# Antibody Fv variants against ribosomal protein uL23c

The target was large ribosomal subunit protein uL23c from *Emiliania huxleyi*.

Target sequence (residues cited without a prefix): MCTSSKSLLDLIKYPILTEKTSRLIEQNQYSFAVDRKADKISIKSAVEALFDVQVVAVNTANQPLKKRRVGKFIGKKSRVKRAVVTLAPENSITFFENA

Starting Fv (heavy chain H:, light chain L:, each numbered sequentially): VH: QVQLQQSGPRLVRPSQTLSLTCAISGDSIGESYYFWSWIRQSPSRGLEWLGRTKYRYKETNYYAVSVKSRITVNPDTSRNQFTLQLNSVTPEDTALYYCARMLLTYDNHLYLDYWGQGTLVTVSS VL: QSALTQPASVSGSPGQSITISCTGTSSDDLGKGYVSWYQQHPDKAPKVLLYDDSERPSGVSSRFSGSKSGNTASLTISGLQAEDQADYHCSSSPDHRTVVFGGGTKLTVL

Predicted starting complex, target first:
Amino acid sequence: MCTSSKSLLDLIKYPILTEKTSRLIEQNQYSFAVDRKADKISIKSAVEALFDVQVVAVNTANQPLKKRRVGKFIGKKSRVKRAVVTLAPENSITFFENA
Amino acid sequence: QVQLQQSGPRLVRPSQTLSLTCAISGDSIGESYYFWSWIRQSPSRGLEWLGRTKYRYKETNYYAVSVKSRITVNPDTSRNQFTLQLNSVTPEDTALYYCARMLLTYDNHLYLDYWGQGTLVTVSS
Amino acid sequence: QSALTQPASVSGSPGQSITISCTGTSSDDLGKGYVSWYQQHPDKAPKVLLYDDSERPSGVSSRFSGSKSGNTASLTISGLQAEDQADYHCSSSPDHRTVVFGGGTKLTVL
Repeated sequence: MCTSSKSLLDLIKYPILTEKTSRLIEQNQYSFAVDRKADKISIKSAVEALFDVQVVAVNTANQPLKKRRVGKFIGKKSRVKRAVVTLAPENSITFFENA
Repeated sequence: QVQLQQSGPRLVRPSQTLSLTCAISGDSIGESYYFWSWIRQSPSRGLEWLGRTKYRYKETNYYAVSVKSRITVNPDTSRNQFTLQLNSVTPEDTALYYCARMLLTYDNHLYLDYWGQGTLVTVSS
Repeated sequence: QSALTQPASVSGSPGQSITISCTGTSSDDLGKGYVSWYQQHPDKAPKVLLYDDSERPSGVSSRFSGSKSGNTASLTISGLQAEDQADYHCSSSPDHRTVVFGGGTKLTVL
């Protein structure tokens, strides 16, 4: 039985939709939570394939750690990276068409 | 294990719509990070990729130029299946039709890792 | 429209190595992308043998190997066995959104 390789599309975990990121959409910039190991080239290709758009820039930053207390122990969880992608002027993404 | 099971009529009259269904087990089309494609095979054209759909986040569809004006591929998340509709068929659309799962690799390469069993569709009067 | 070019047939004897070529076009330059290979036995659906030019999915024998130089990709089958008798198809995705196939190569094991 053939075991398939991991999909490039799996790098894009979910869109980040906040008041701040919604303002970036007016500048044709879209924010995503991505796999922590994703590089900018892979993120560009994945977004282009997921949304059928042209990406002109990708900026990344690690998601701030969410502290979690377990007894006297504080655990850190850094499981996602944030990416802001800028699309070509004639392209856009609409997130709410799946219904 | 991912399995694709095809169904649909085997005889279609010219000018009618060819409709096929591909049921998926072992994966969820609504949650999947894969594309879902239709391919056909005939002696005159060999293997010919027809089109694909993807549902997760936003339904996106892409079709081969040769059939773009006549084809629709639709996901159906409630039944975990996807369909092919090919309008205005002619005898040249007679072929063995396959559905397949399509994977985009980290090197940005598309290939087809799981295929359905095939459905021979004859278009004749 | 642009089909990848494969020889119509190749043959070999058990134990030998054979190579099946796949050549792109000016509009589908295989050197600028990746090739996959499929094996298809009679009356069966194709099965992927290689992707990304040379990567084998789990469960595919190491007797199948791939290479690419310029605009030509090659599938090599070493230690040829009777069950390798099948049709072989190459494929590319020149725009990363669609897929094109070669015309197919019939391998006969003598």

All structures and binding effects below, however plausible, were computed rather than measured.

## 1. H:Y33->F

Swapping H:Y33->F in CDR-H1 left predicted affinity about the same. Both rings lay against L9 and D10. The backbone hydrogen bond to S7 disappeared, while H:Y57 gained a backbone-to-backbone bond with F96. The hydroxyl seemed dispensable, and the starting design remained the incumbent.

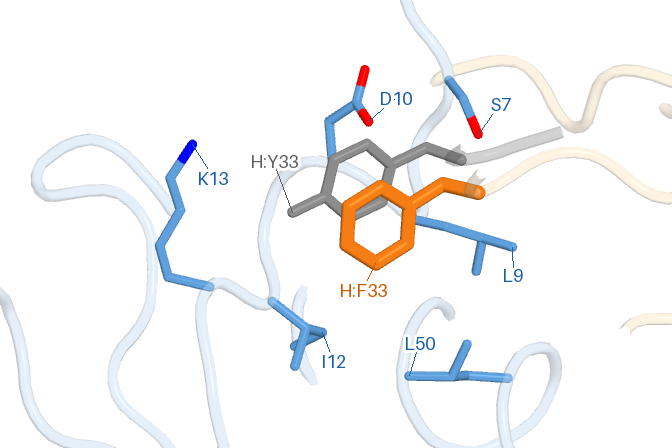
H:Y33->F near S7, L9 and D10, with the old side chain gray, the new one orange and target residues blue. Dashes in these pictures mark polar contacts in a single prediction; only those that persist from model to model count as bonds in the text.

## 2. L:S58->H

The CDR-L2 swap L:S58->H was predicted to be harmless. Serine had made no lasting contact, and histidine only grazed C2, suggesting a peripheral position. Elsewhere, H:K58 lost its contact with F51. The incumbent stayed.

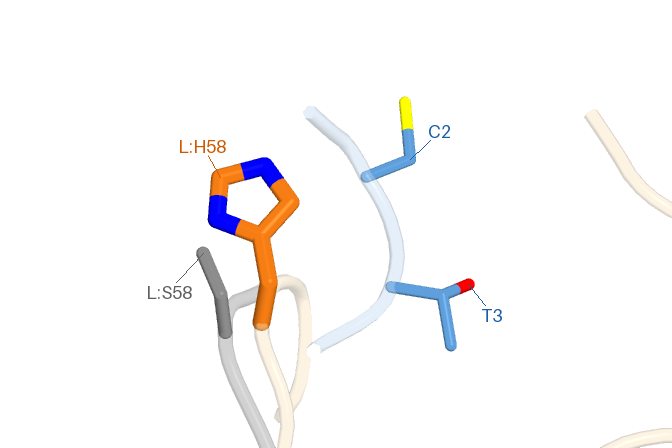
L:S58->H beside target residues C2 and T3.

## 3. H:Y57->F

Predicted affinity increased greatly with H:Y57->F in CDR-H2, and this mutant became the incumbent. Tyrosine had touched P15, L50 and F51, bonding to the K13 backbone and, through its own backbone, to N98. Phenylalanine gave up both hydrogen bonds but extended the packing to I12 and Y14. H:Y34 also gained a bond to the S5 backbone. Without a hydroxyl to satisfy, the ring probably settled better into this largely nonpolar patch.

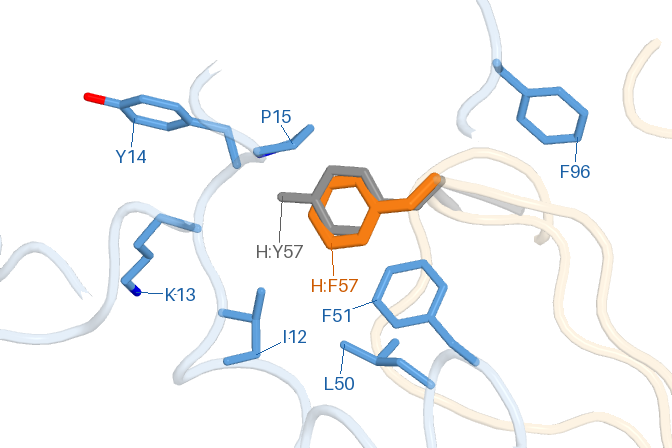
H:Y57->F among target residues I12, K13, Y14, P15, L50 and F51.

## 4. H:L104->W

With H:L104->W in CDR-H3, the modelled interface deteriorated sharply, and the swap was dropped. Leucine had rested against L8, their backbones joined by a hydrogen bond. The tryptophan mutant could not be placed reliably, so its contacts were unknown. The bulky indole may have been too large for such a close approach.

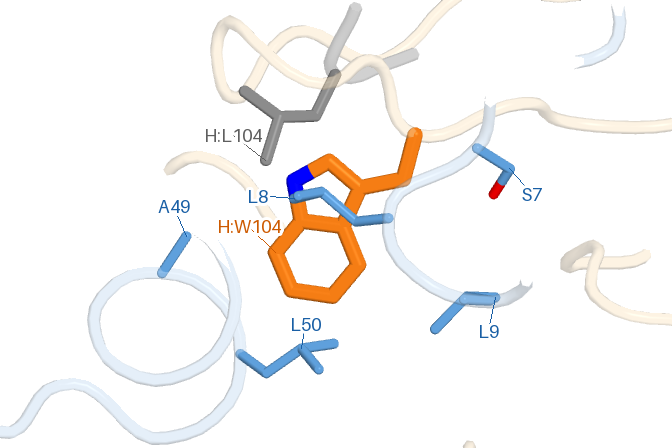
H:L104->W near target residues S7, L8 and L9.

## 5. H:K58->G

H:K58->G in CDR-H2 was predicted to be very harmful and was not kept. Lysine had leaned on F51, whereas glycine only brushed T94 and F96. H:L104 picked up L9, but H:Y34 lost its bond to S5. Since the F51 contact had vanished harmlessly in mutant 2, added loop flexibility beside H:F57 may have contributed to the cost.

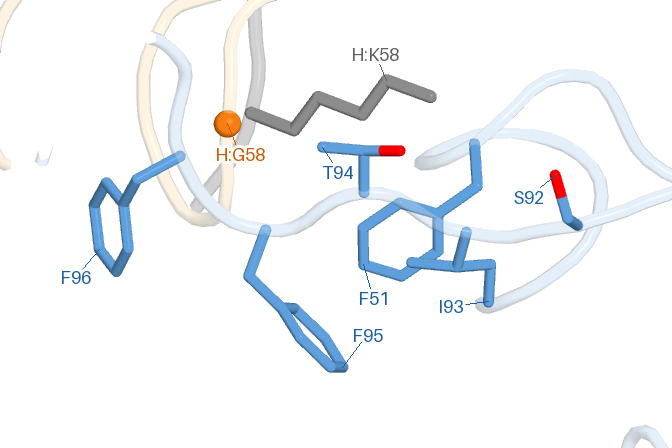
H:K58->G with target residues F51, T94 and F96.

## 6. H:T60->N

Predicted affinity decreased steeply with H:T60->N in CDR-H2, so threonine stayed. It had hydrogen-bonded to the L50 backbone and packed against F51; asparagine merely skimmed A49 through D52. The H:K58 contact with F51 and the L:R97 bond to V53 also went, although H:L104 gained L9. Threonine's hydroxyl and methyl probably suited this mix of backbone and nonpolar surface better than an amide did.

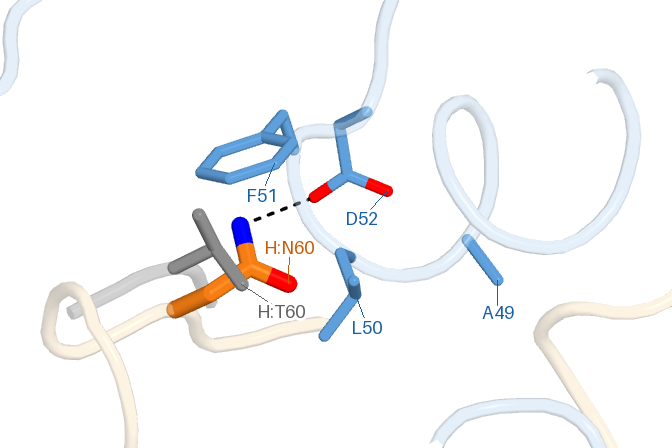
H:T60->N alongside target residues A49, L50, F51 and D52.

## 7. L:R97->K

The modelled interface held steady with L:R97->K in CDR-L3. Lysine preserved the salt bridge to D52 but lost arginine's packing there and its hydrogen bond to the V53 backbone. The H:Y34 bond to S5 also lapsed. Either positive side chain appeared adequate, and the incumbent kept arginine.

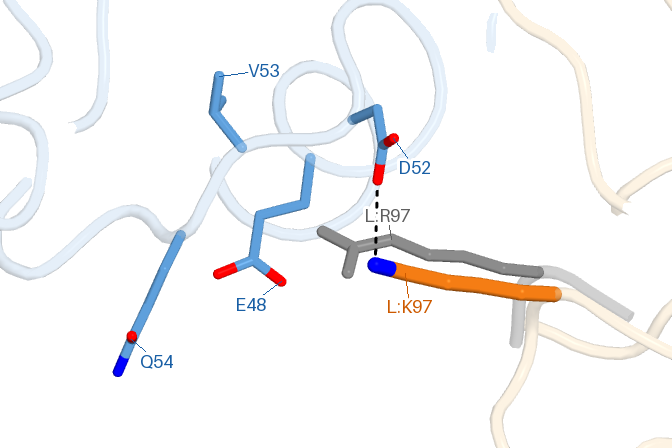
L:R97->K near target residues D52 and V53.

## 8. H:L103->V

H:L103->V in CDR-H3 was predicted to be helpful and joined the incumbent. Both side chains touched S5, and the gains lay elsewhere: H:Y34 packed against S7, H:R101 hydrogen-bonded to the T3 backbone, and H:D113 bonded to S5. The shorter, branched valine may have let the target's N-terminal segment settle against these neighbours.

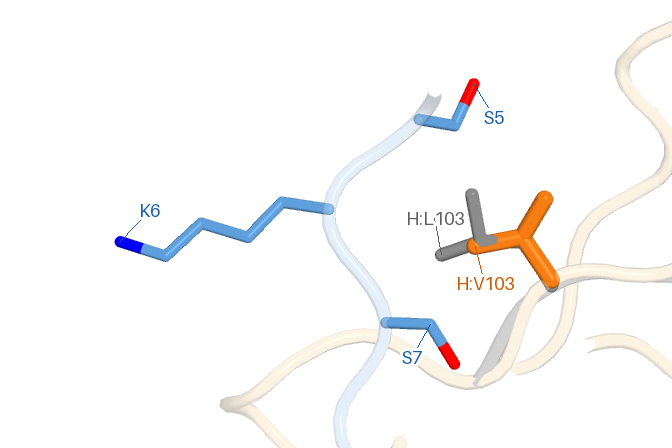
H:L103->V beside target residues S5, K6 and S7.

## 9. H:Y33->M

Predicted affinity barely moved with H:Y33->M, which was not adopted. Methionine retained the backbone bond to S7 and the D10 contact, and also reached L9 and L50. Meanwhile, H:R56 lost its hydrogen bond to the I12 backbone, perhaps cancelling the extra nonpolar packing.

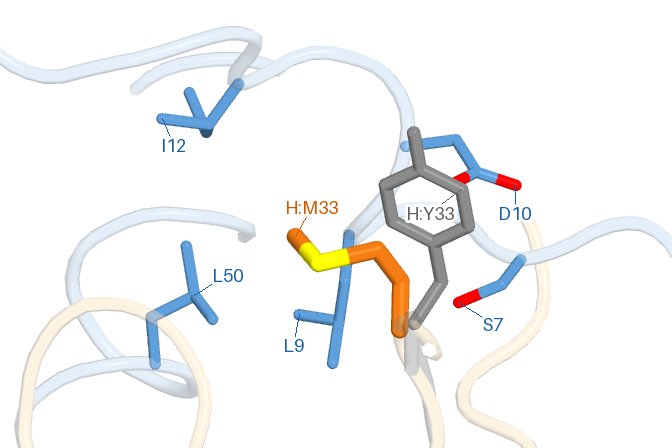
H:Y33->M with target residues S7, L9, D10 and L50.

## 10. H:F57->Y

The reverse swap, H:F57->Y, decreased predicted affinity, and phenylalanine was retained. Tyrosine recovered the hydrogen bond to the K13 backbone but lost packing along I12 to Y14 and the backbone pairing with F96. H:R56 and H:T60 lost their bonds to I12 and L50, respectively, and H:Y62 left D52. As in mutant 3, accommodating the hydroxyl seemed to cost more than its bond returned.

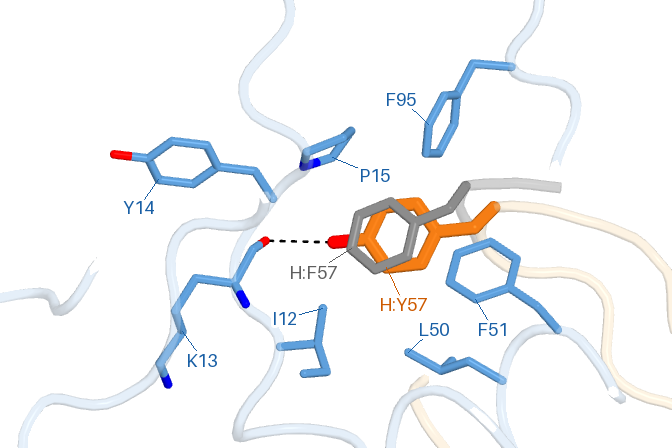
H:F57->Y among target residues I12, K13, Y14, P15, L50 and F51.

## 11. H:K58->Q

H:K58->Q was predicted to be harmless, leaving the incumbent in place. Glutamine maintained the packing against F51 and added a hydrogen bond to the T94 backbone. Taken with the glycine mutant, this suggested that a side chain of some length mattered here, while positive charge was optional.

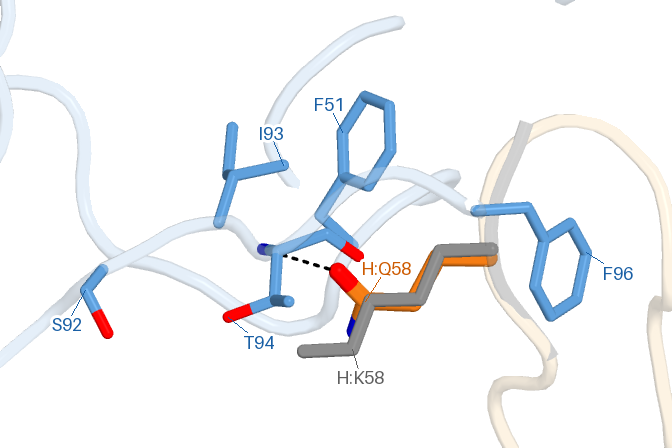
H:K58->Q near target residues F51 and T94.

## 12. H:R101->S

The modelled interface deteriorated severely after H:R101->S in CDR-H3, and arginine stayed. It had hydrogen-bonded to the T3 backbone, whereas serine made no persistent contact. H:Y34 and H:D113 both lost their hold on S5. New contacts from H:N108 to S45 and from L:R97 to the E48 backbone did not compensate. Arginine's reach probably helped to position the target's N-terminal segment.

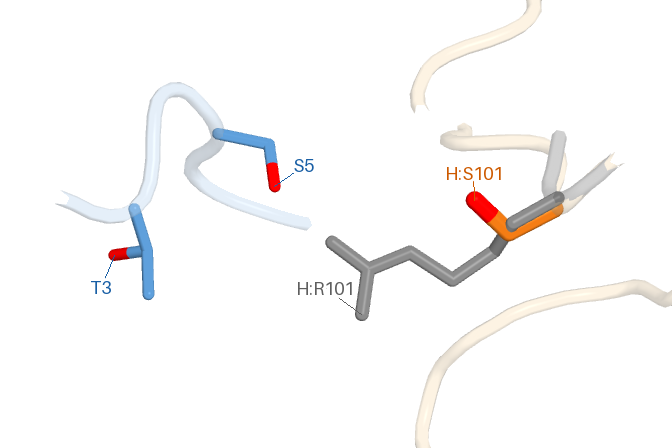
H:R101->S with target residues T3 and S5.

## 13. H:K54->L

With H:K54->L in CDR-H2, the modelled interface improved, giving a new incumbent. Lysine had touched L50 and hydrogen-bonded to its backbone. Leucine forfeited that bond but lay against both L9 and L50. H:R56 and H:T60 also gained packing with L50, and H:F57 with F95. A nonpolar side chain likely suited the two target leucines better than a partly buried charge.

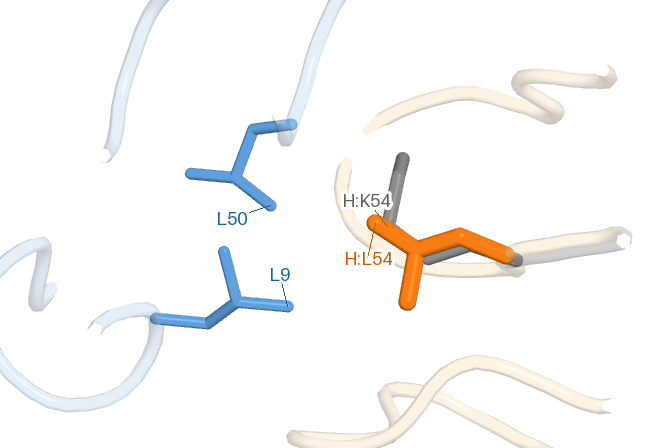
H:K54->L beside target residues L9 and L50.

## 14. H:Y33->H

H:Y33->H made little difference to predicted affinity and was not carried forward. Histidine kept the backbone bond to S7 and the packing against D10, adding a hydrogen bond to the latter. That bond may simply have replaced bonds to water. None of the three replacements at this position had bettered tyrosine.

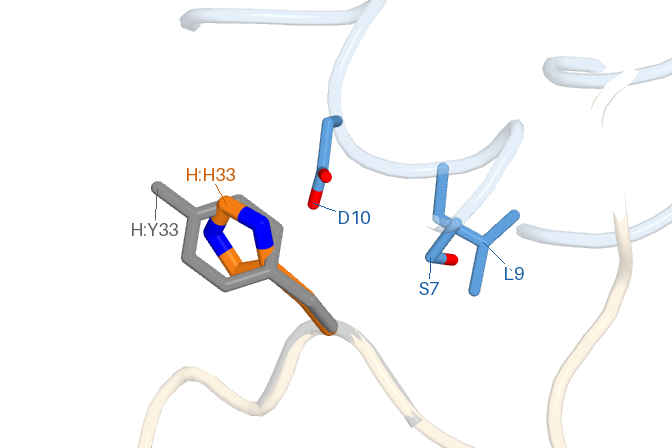
H:Y33->H near target residues S7, L9 and D10.

## 15. H:Y106->E

The CDR-H3 swap H:Y106->E was predicted to be harmless, and the incumbent stood. Tyrosine had covered K6, S7, L8 and L11, while glutamate touched only K6. New packing of H:L104 against L9 and H:N108 against L8 may have offset the missing ring.

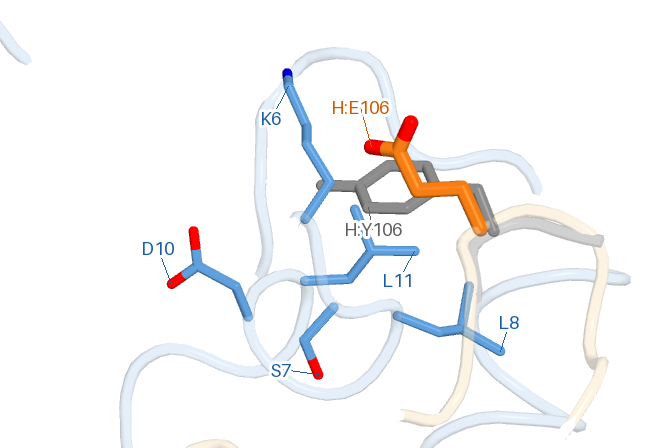
H:Y106->E with target residues K6, S7, L8 and L11.

## The final design

The best design overall carried H:Y57->F, H:L103->V and H:K54->L. Its predicted affinity was far above that of the start, and its interface was modelled with confidence.

Final Fv: VH: QVQLQQSGPRLVRPSQTLSLTCAISGDSIGESYYFWSWIRQSPSRGLEWLGRTLYRFKETNYYAVSVKSRITVNPDTSRNQFTLQLNSVTPEDTALYYCARMVLTYDNHLYLDYWGQGTLVTVSS VL: QSALTQPASVSGSPGQSITISCTGTSSDDLGKGYVSWYQQHPDKAPKVLLYDDSERPSGVSSRFSGSKSGNTASLTISGLQAEDQADYHCSSSPDHRTVVFGGGTKLTVL

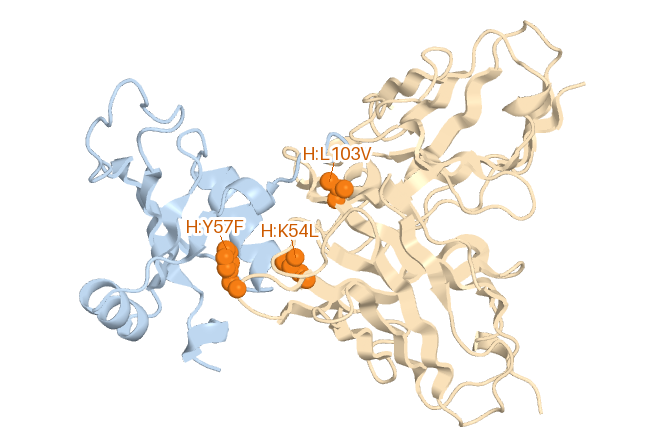
The whole final complex, with the target pale blue, the binder pale orange and the side chains that differ from the start as orange spheres.

## What the target wanted from a binder

The predictions favored nonpolar CDR-H2 side chains against the target's hydrophobic surface: phenylalanine at H:57 against Y14, P15, F51 and F95, and leucine at H:54 against L9 and L50. Each outperformed a residue that hydrogen-bonded to the target backbone. Nearby, they favored threonine at H:60 and a long side chain, lysine or glutamine, at H:58.

Along the target's N-terminal segment, the preferred arrangement had compact H:V103 at S5, H:L104 paired with L8, and H:R101 reaching T3, supported by bonds from H:Y34 and H:D113 to S5. Arginine or lysine at L:97 served opposite D52, while H:33, H:106 and L:58 tolerated the swaps tried.

The predictions argued against a ring hydroxyl at H:57, glycine at H:58, asparagine at H:60, serine at H:101 and tryptophan at H:104. An extra hydrogen bond alone, as at H:33 or H:58, brought no clear gain in predicted affinity.